Biochemist: This site mixes acidic and basic side chains with hydrophobic ones, across helices, strands and loops. A binder has to cover the greasy parts without burying polar groups unpartnered. The target is a glutathione S-transferase domain protein from Rhodobacterales, and the binder is a nanobody.

Target sequence: MTAPDARLTVIQRPLSGNCWKVRLCLAEVQRPYRTVAPEDLPEAAFSRFSRRRRIPVLLEEGRPPLEESAAILLRLARGTDLLPERFGDVVLSWLIWDQAELSKPLALPRHYARTGQSGARAEEIARLRQEAHAGLAFLDGWLSARDWLAGDGFTVADLGLHCYVALAGEGGTDIAPYPAVRAWLDRIRARPRWQPLTA

Starting nanobody: QVQLQESGGGLVQAGGSLRLSCAASGNLSTFILVGWYRQAPGKEREFVAAILSNGVAAYADSVKGRFTISRDNAKNTVYLQMNSLKPEDTAVYYCASDSRKYWGQGTQVTVSS

Predicted structure:
Amino acid sequence: MTAPDARLTVIQRPLSGNCWKVRLCLAEVQRPYRTVAPEDLPEAAFSRFSRRRRIPVLLEEGRPPLEESAAILLRLARGTDLLPERFGDVVLSWLIWDQAELSKPLALPRHYARTGQSGARAEEIARLRQEAHAGLAFLDGWLSARDWLAGDGFTVADLGLHCYVALAGEGGTDIAPYPAVRAWLDRIRARPRWQPLTA
Amino acid sequence: QVQLQESGGGLVQAGGSLRLSCAASGNLSTFILVGWYRQAPGKEREFVAAILSNGVAAYADSVKGRFTISRDNAKNTVYLQMNSLKPEDTAVYYCASDSRKYWGQGTQVTVSS
């Protein structure tokens, strides 16, 4: 046995918002892991681990590869206070809403900015920002009366949704109009094991 | 500097078995990934199998079900168990680590019909 002989491996890139969700969850539940970049794997191996060649992917011996950051969060949080049994469906509901409504409008403009595509995609970015602002406005209204998205405490719904909200400025989406969202981000960042995107 | 040394190659009849070893000069646990590759004469080097430090493995389609990769950190060695060998498995087999930065010298496997 050699240290660090972590049971979990995550295929990930440091600057990916979806990968950041997984790293934060692993920090919260205090599970050791190792990372590997997809570029460091043979293509045939990566294609076997990821049906669509997307990251993050969670690998553990004896289990099939697990794709989709929301699914990974649920697996890692199972049996912890981050996924309380009585709010499990509400947590899932928020994670689905995030994937359907919020994350893409926040993540794509950021991706285009980071890859030099903002000029070529200006009309698409304008539409995505409108969608992001609609989602953020809804989120702000919900959080105006609540500290957390689901139930009485911090869950993987908060952990998962906050990542691209915290990165919104990198895609040109200003969150200054959303005071409840900003307060919620402050609460999450104050958690002892919270880590910035680039630690 | 890290060195990798393959052994266990040889001549075997079709349907037979061989076990290749890849011994690392440094601590094997420092490698996140070790893989086996092969190169037949006149062809490009191709992926065969890889194993991560946590034991998760992947295989090329052409060898899945016949080859098994494993690692023994105590012996600082990665193994490739090759069963049901076919003439098309004939190649020089190389082990490599972490982004294919470190390569061994290769070991010849020849499968006769």

Structural biologist: All structures and outcomes here are computed, not measured, and each effect comes from comparing predicted interfaces. Numbering is sequential along each chain, not an antibody scheme. Every variant is compared with the parent, the best design so far.

Biochemist: What does T30R+I32V+V34I do in CDR1?

Structural biologist: Predicted binding is greatly reduced. In the parent, the Thr30 backbone hydrogen-bonds to target Arg34, Ile32 rests against target Arg34 and Val36, and binder Val34 has no consistent partner. The variant cannot be placed reliably, so its contacts are unknown and no single edit can be blamed.

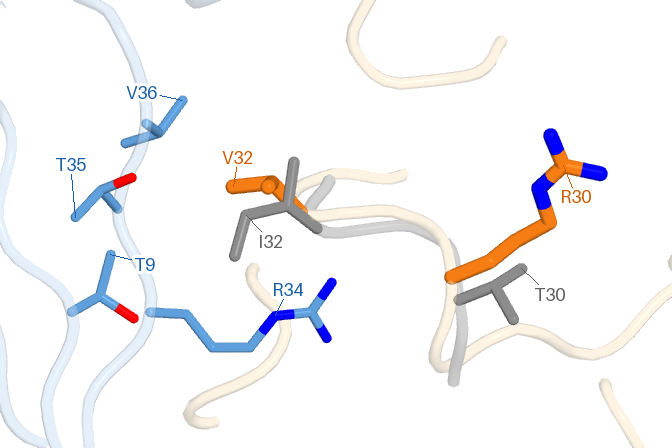
I32V and T30R overlaid on the parent's pose near target Thr9, Arg34, Thr35 and Val36, with old side chains gray, new ones orange and target residues blue. The close-ups each come from a single predicted structure, whose polar contacts are dashed; the text counts only contacts that most of the models share.

Biochemist: And D98G, in CDR3?

Structural biologist: It is expected to be a weaker binder. Asp98 has no regular contact with the target, and the variant's position is uncertain, so contacts don't explain the loss.

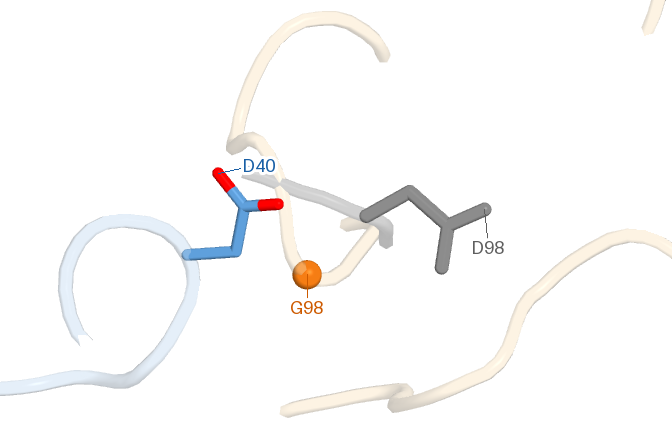
D98G overlaid on the parent's pose, with target Asp40.

Biochemist: What about G55Q, in CDR2?

Structural biologist: Predicted binding is improved, and this becomes the parent. Gly55 only grazes target Glu61, while glutamine lies against it. A neutral polar side chain can add contact beside an acid without repulsion, which may help in this design.

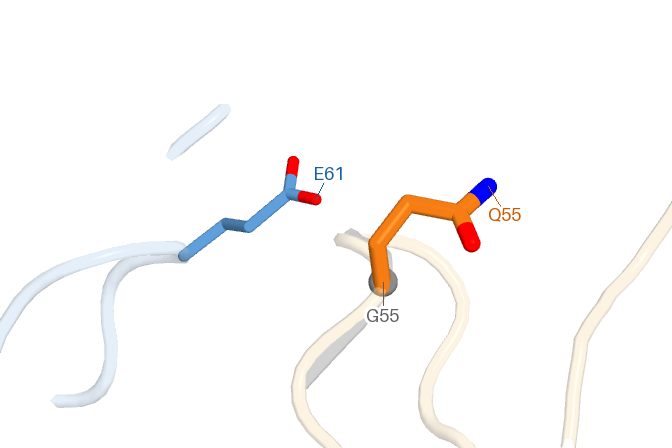
G55Q beside target Glu61.

Biochemist: How does F31W+L52V+Q55N fare, across CDR1 and CDR2?

Structural biologist: A much weaker binder is expected. In the parent, Phe31 brushes target Arg34, Leu52 meets target Phe49, and Gln55 meets target Glu61. The edits enlarge the first side chain and shorten the others, but with no dependable model of the complex, the cause stays open.

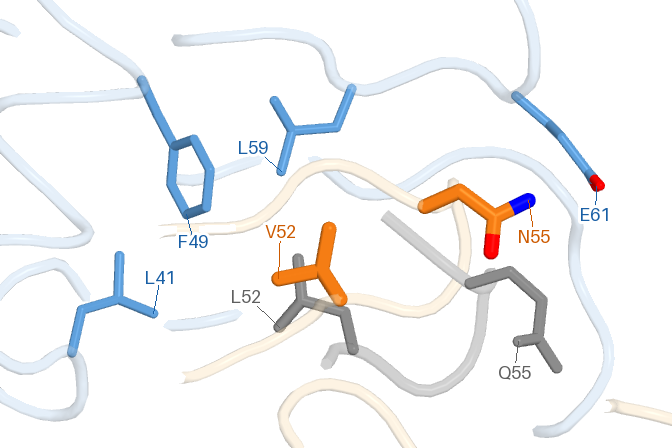
L52V and Q55N with target Leu41, Phe49, Leu59 and Glu61.

Biochemist: Take L33V+A57T+D98G, with an edit in each CDR.

Structural biologist: Predicted binding improves, and all three edits carry forward. Leu33 sits against target Pro42, whereas Val33 meets target Leu41. Position 57 skims target Phe49 as either residue, and Gly98 comes lightly against target Glu39, Asp40 and Leu41. Binder Ala50 gains contact with target Pro42, and Leu52 with target Thr9, while the hydrogen bonds from Thr30 to target Arg34 and Ser99 to target Asp40 disappear. Removing an acid near two target acids is chemically sensible, but D98G alone is unfavorable in the starting design, so the credit belongs to the combination.

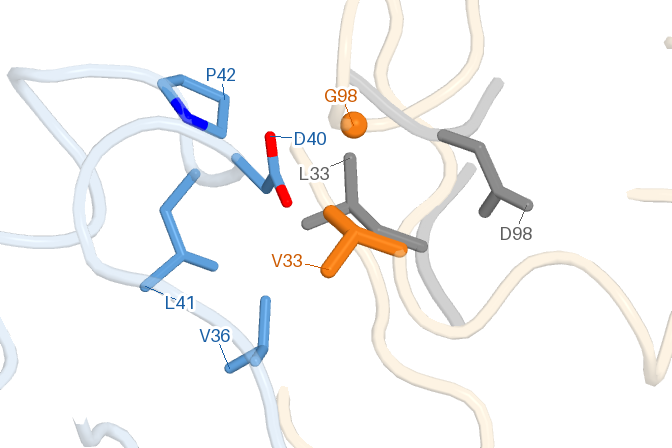
L33V and D98G with target Val36, Asp40, Leu41 and Pro42.

Biochemist: What happens with R100G, in CDR3?

Structural biologist: This is expected to be a stronger binder, and it is the new parent. Arg100 hydrogen-bonds to the backbone of target Glu39 and Leu41. Glycine gives that up, and Ala50 leaves target Pro42, but Ser99 gains a backbone-to-backbone hydrogen bond with target Asp40. Losing the long side chain may let the loop settle more comfortably.

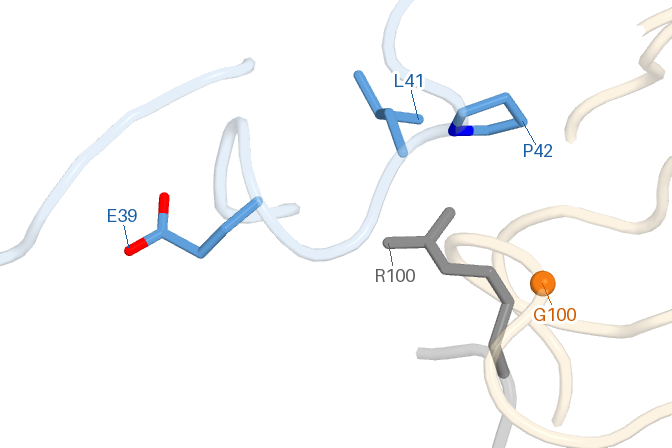
R100G with target Glu39, Leu41 and Pro42.

Biochemist: And T57G+A58R+Y59F, along CDR2?

Structural biologist: Predicted binding falls sharply. In the parent, Thr57 skims target Phe49, Ala58 nestles against target Ala45 and Phe49, and the Tyr59 backbone hydrogen-bonds to target Arg48. Arginine could crowd that helix and bring like charges together, but this is conjecture, since the edits come together and the binding mode is unresolved.

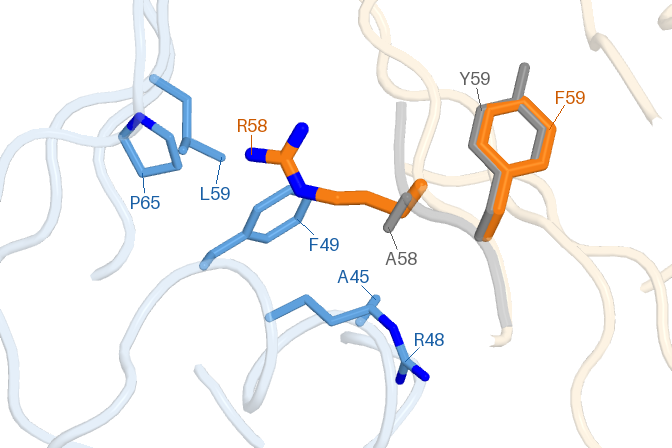
A58R and Y59F overlaid on the parent's pose, with target Ala45, Arg48, Phe49, Leu59 and Pro65.

Biochemist: What does S53G do in the same loop?

Structural biologist: It greatly reduces predicted binding. Ser53 hydrogen-bonds to target Arg34, which glycine hardly reaches. The backbone bond from binder Ser29 to that arginine also goes, as do Asn54's backbone bond and close contact with target Arg7. The hydroxyl appears to support a wider polar network.

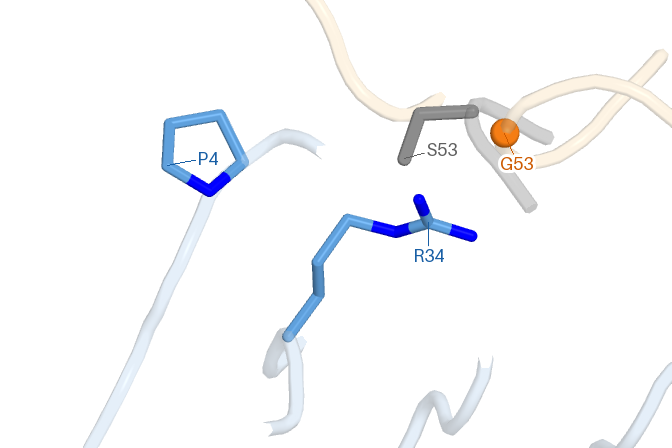
S53G with target Pro4 and Arg34.

Biochemist: How about V33I, in CDR1?

Structural biologist: The expectation is a weaker binder. Valine contacts target Leu41, and isoleucine reaches both Leu41 and Pro42. More contact need not mean a better fit, and the extra carbon may crowd this target loop.

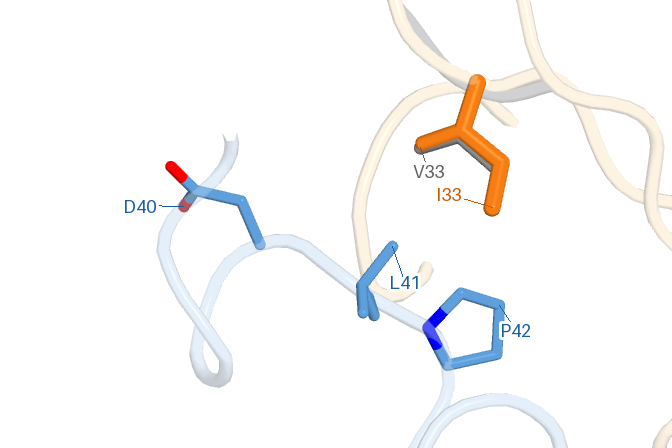
V33I with target Asp40, Leu41 and Pro42.

Biochemist: And S99I, in CDR3?

Structural biologist: Predicted binding is reduced. Isoleucine spreads over target Asp40, Leu41 and Pro42, but serine's backbone bond with Asp40 is lost, and framework Tyr37 leaves target Pro42. A branched hydrophobic group may suit the acid poorly and displace useful packing.

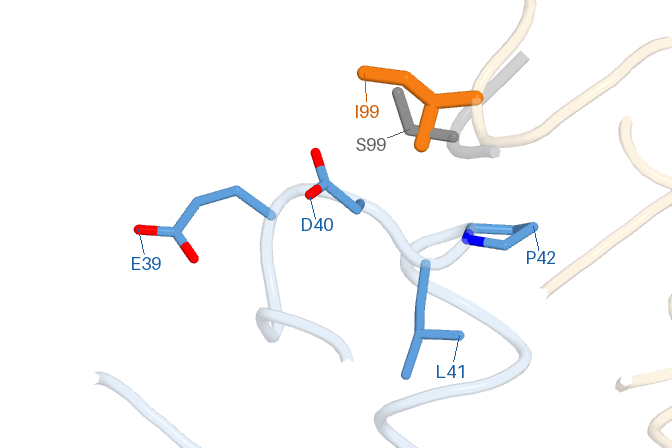
S99I with target Glu39, Asp40, Leu41 and Pro42.

Biochemist: What comes of Q55H, in CDR2?

Structural biologist: Predicted binding is essentially unchanged, so the parent stays. Histidine lies against target Glu61 as glutamine does, suggesting that this contact is undemanding about shape.

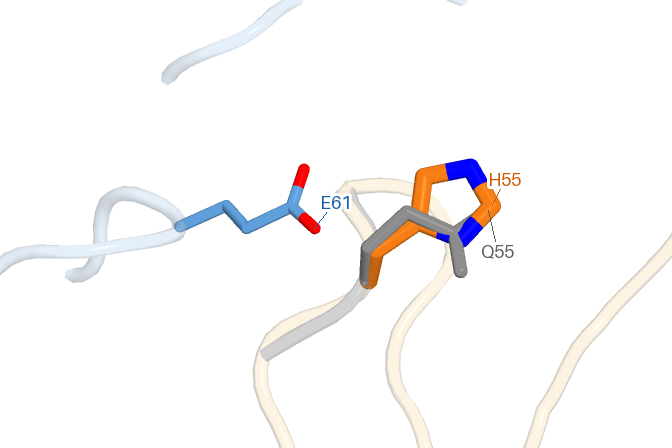
Q55H beside target Glu61.

Biochemist: And N54H, next door?

Structural biologist: That is expected to be a far weaker binder. Asn54 rests against target Arg7 and hydrogen-bonds to target Thr9 and the backbones of target Arg7 and Leu59. Histidine merely grazes target Glu61. Binder Ile32 and Ser53 lose target Arg34, and Leu52 shifts from target Thr9 to Leu41. A compact amide both donates and accepts hydrogen bonds, in a geometry the ring probably cannot copy.

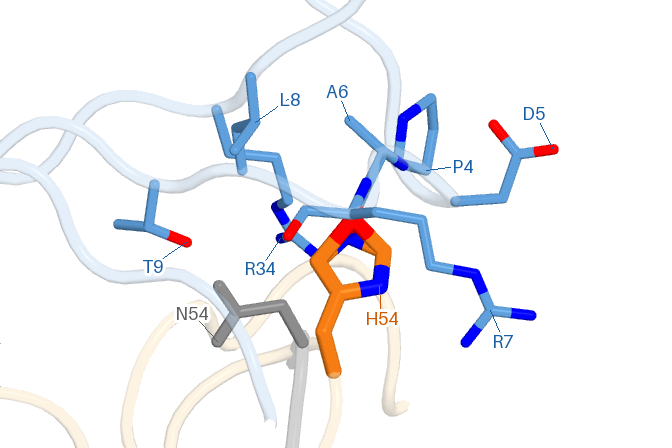
N54H with target Pro4, Ala6, Arg7, Leu8, Thr9 and Arg34.

Biochemist: What of I32T+L52I+N54V, in CDR1 and CDR2?

Structural biologist: Predicted binding drops steeply. Thr32 loses isoleucine's contacts with target Arg34 and Val36. Ile52 keeps target Phe49 but trades Thr9 for Leu41, and Val54 has no lasting partner. Binder Ser29 and Ser53 lose their bonds to target Arg34, and Val56 leaves target Glu60. Valine cannot replace the amide's hydrogen bonds, which fits the histidine result, though the other edits may contribute.

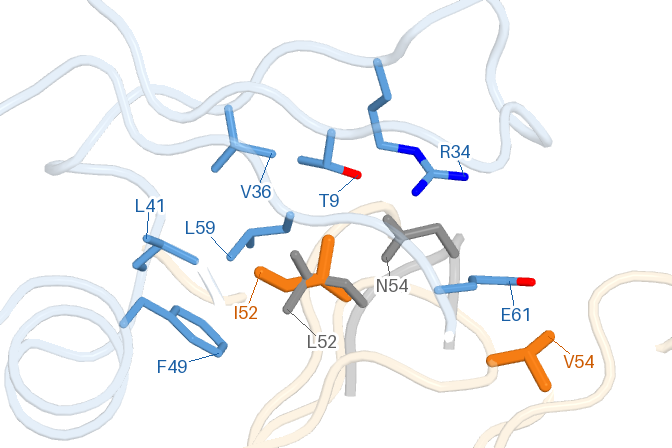
L52I and N54V with target Thr9, Arg34, Val36, Leu41, Phe49, Leu59 and Glu61.

Biochemist: Does Y59H, in CDR2, make a difference?

Structural biologist: Predicted binding stays about level, and the edit is not kept. Both residues hydrogen-bond to target Arg48 through their backbone, which plausibly explains why the ring can change.

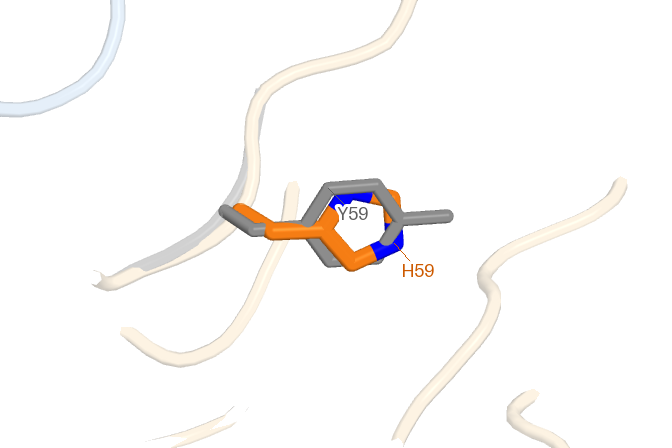
Y59H, with no target residue close enough to be drawn.

Biochemist: How does L52F+V56I+Y59L do, all in CDR2?

Structural biologist: It is expected to bind much more weakly. Phe52 adds target Leu41 and Leu59 to leucine's contacts with Thr9 and Phe49. Ile56 adds target Glu61 to valine's contacts with Phe49, Leu59 and Glu60. Leu59 of the binder loses the backbone bond to target Arg48 and only brushes it. Extra bulk may push the loop out of register, but the edits cannot be separated.

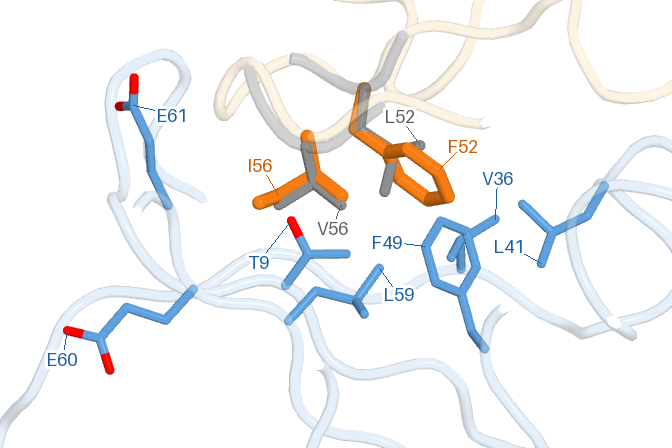
V56I and L52F with target Thr9, Val36, Leu41, Phe49, Leu59, Glu60 and Glu61.

Biochemist: And Q55G+T57P+S99G, in CDR2 and CDR3?

Structural biologist: Here predicted binding is reduced. Gly55 retains little contact with target Glu61, and Pro57 skims target Phe49 as threonine does. Gly99 keeps the backbone bond to target Asp40 but no longer nestles against it. Target Val36 exchanges binder Ile32 for Val33, Ala50 gains target Pro42, Leu52 gains target Leu41, and Ser29 loses its bond to target Arg34. Altered backbone flexibility may reseat the loops, with no one edit clearly responsible.

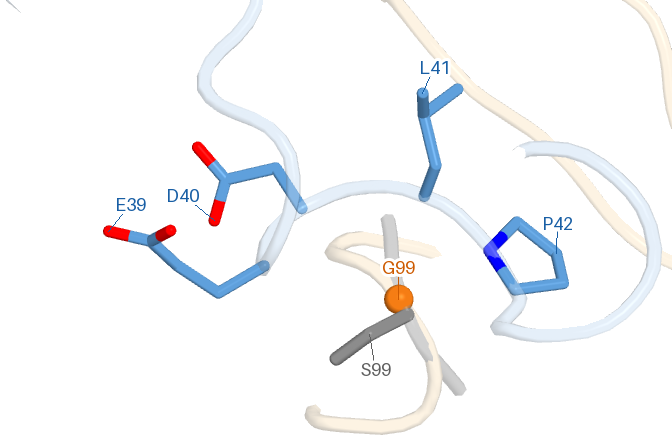
S99G with target Glu39, Asp40, Leu41 and Pro42.

Biochemist: What about S99N, in CDR3?

Structural biologist: There is no real change in predicted binding, and serine stays. Asparagine remains against target Asp40 without the backbone bond. That bond therefore seems dispensable, and isoleucine's trouble more likely lies in its shape or hydrophobicity.

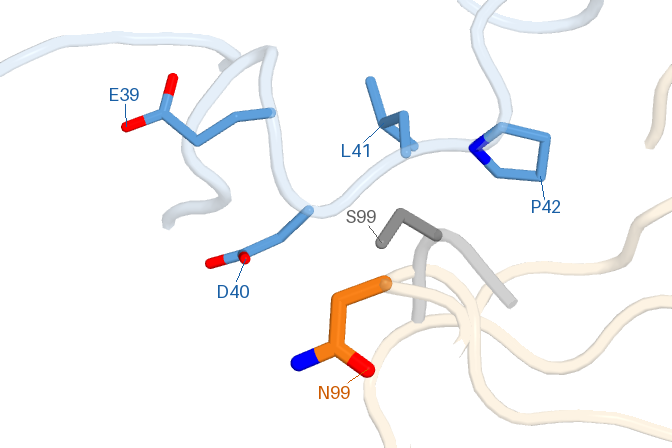
S99N with target Glu39, Asp40, Leu41 and Pro42.

Biochemist: And Q55G alone, in CDR2?

Structural biologist: Predicted binding is about the same, so glutamine remains. Contact with target Glu61 dwindles at no evident cost, so glutamine's earlier benefit seems to depend on the surrounding sequence. This also points toward T57P, S99G or the combination as the problem in Q55G+T57P+S99G.

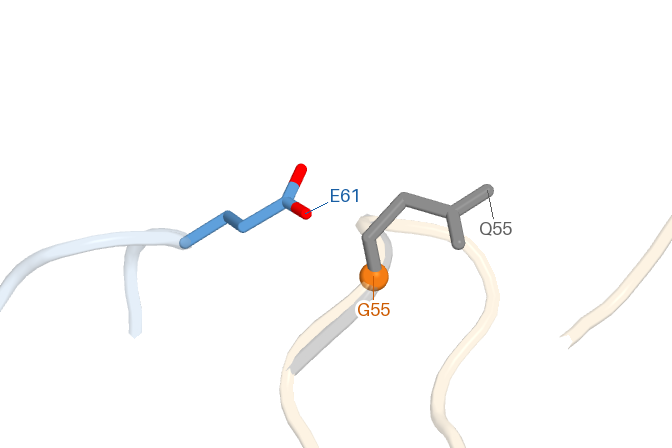
Q55G beside target Glu61.

Biochemist: Which design comes out best overall?

Structural biologist: The one carrying L33V+G55Q+A57T+D98G+R100G. It is expected to be a far stronger binder than the start, and its interface is modelled with confidence.

Final nanobody: QVQLQESGGGLVQAGGSLRLSCAASGNLSTFIVVGWYRQAPGKEREFVAAILSNQVTAYADSVKGRFTISRDNAKNTVYLQMNSLKPEDTAVYYCASGSGKYWGQGTQVTVSS

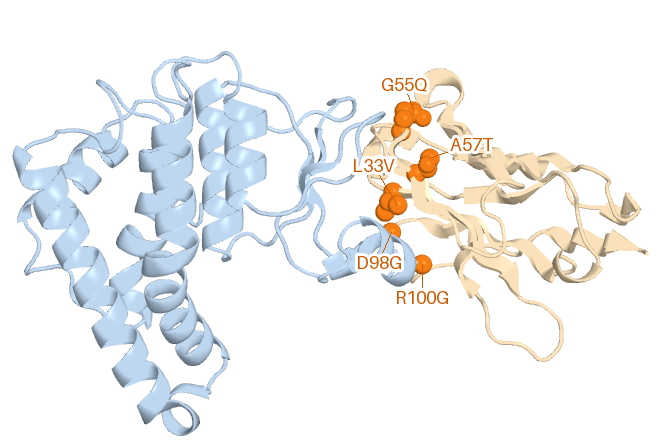
The whole final complex, target pale blue and binder pale orange, with side chains that differ from the start as orange spheres.

Biochemist: So what does this target want from a binder?

Structural biologist: The predictions most clearly favor a small hydroxyl at binder position 53 for target Arg34, and a compact amide at 54 for target Thr9 and the Arg7 and Leu59 backbones. The Ser29 backbone also bonds to target Arg34, while the Tyr59 backbone and a salt bridge from framework Asp61 hold target Arg48.

Around these, the preferred design uses modest hydrophobic side chains: Ile32 against target Arg34 and Val36, Val33 against target Leu41, and Leu52, Val56 and Ala58 around target Phe49. Evidence for all but Val33 comes from combined edits. Framework Tyr37 and Phe47 cover target Pro42.

Beside target Asp40, the predictions favor serine or asparagine at 99 and glycine at 100, with glycine at 98 supported only in combination. Position 55 tolerates glutamine, histidine or glycine, and 59 accepts histidine. They argue against removing the hydroxyl at 53, replacing the amide at 54, or adding hydrophobic bulk at 33 or 99 just to touch more of the target.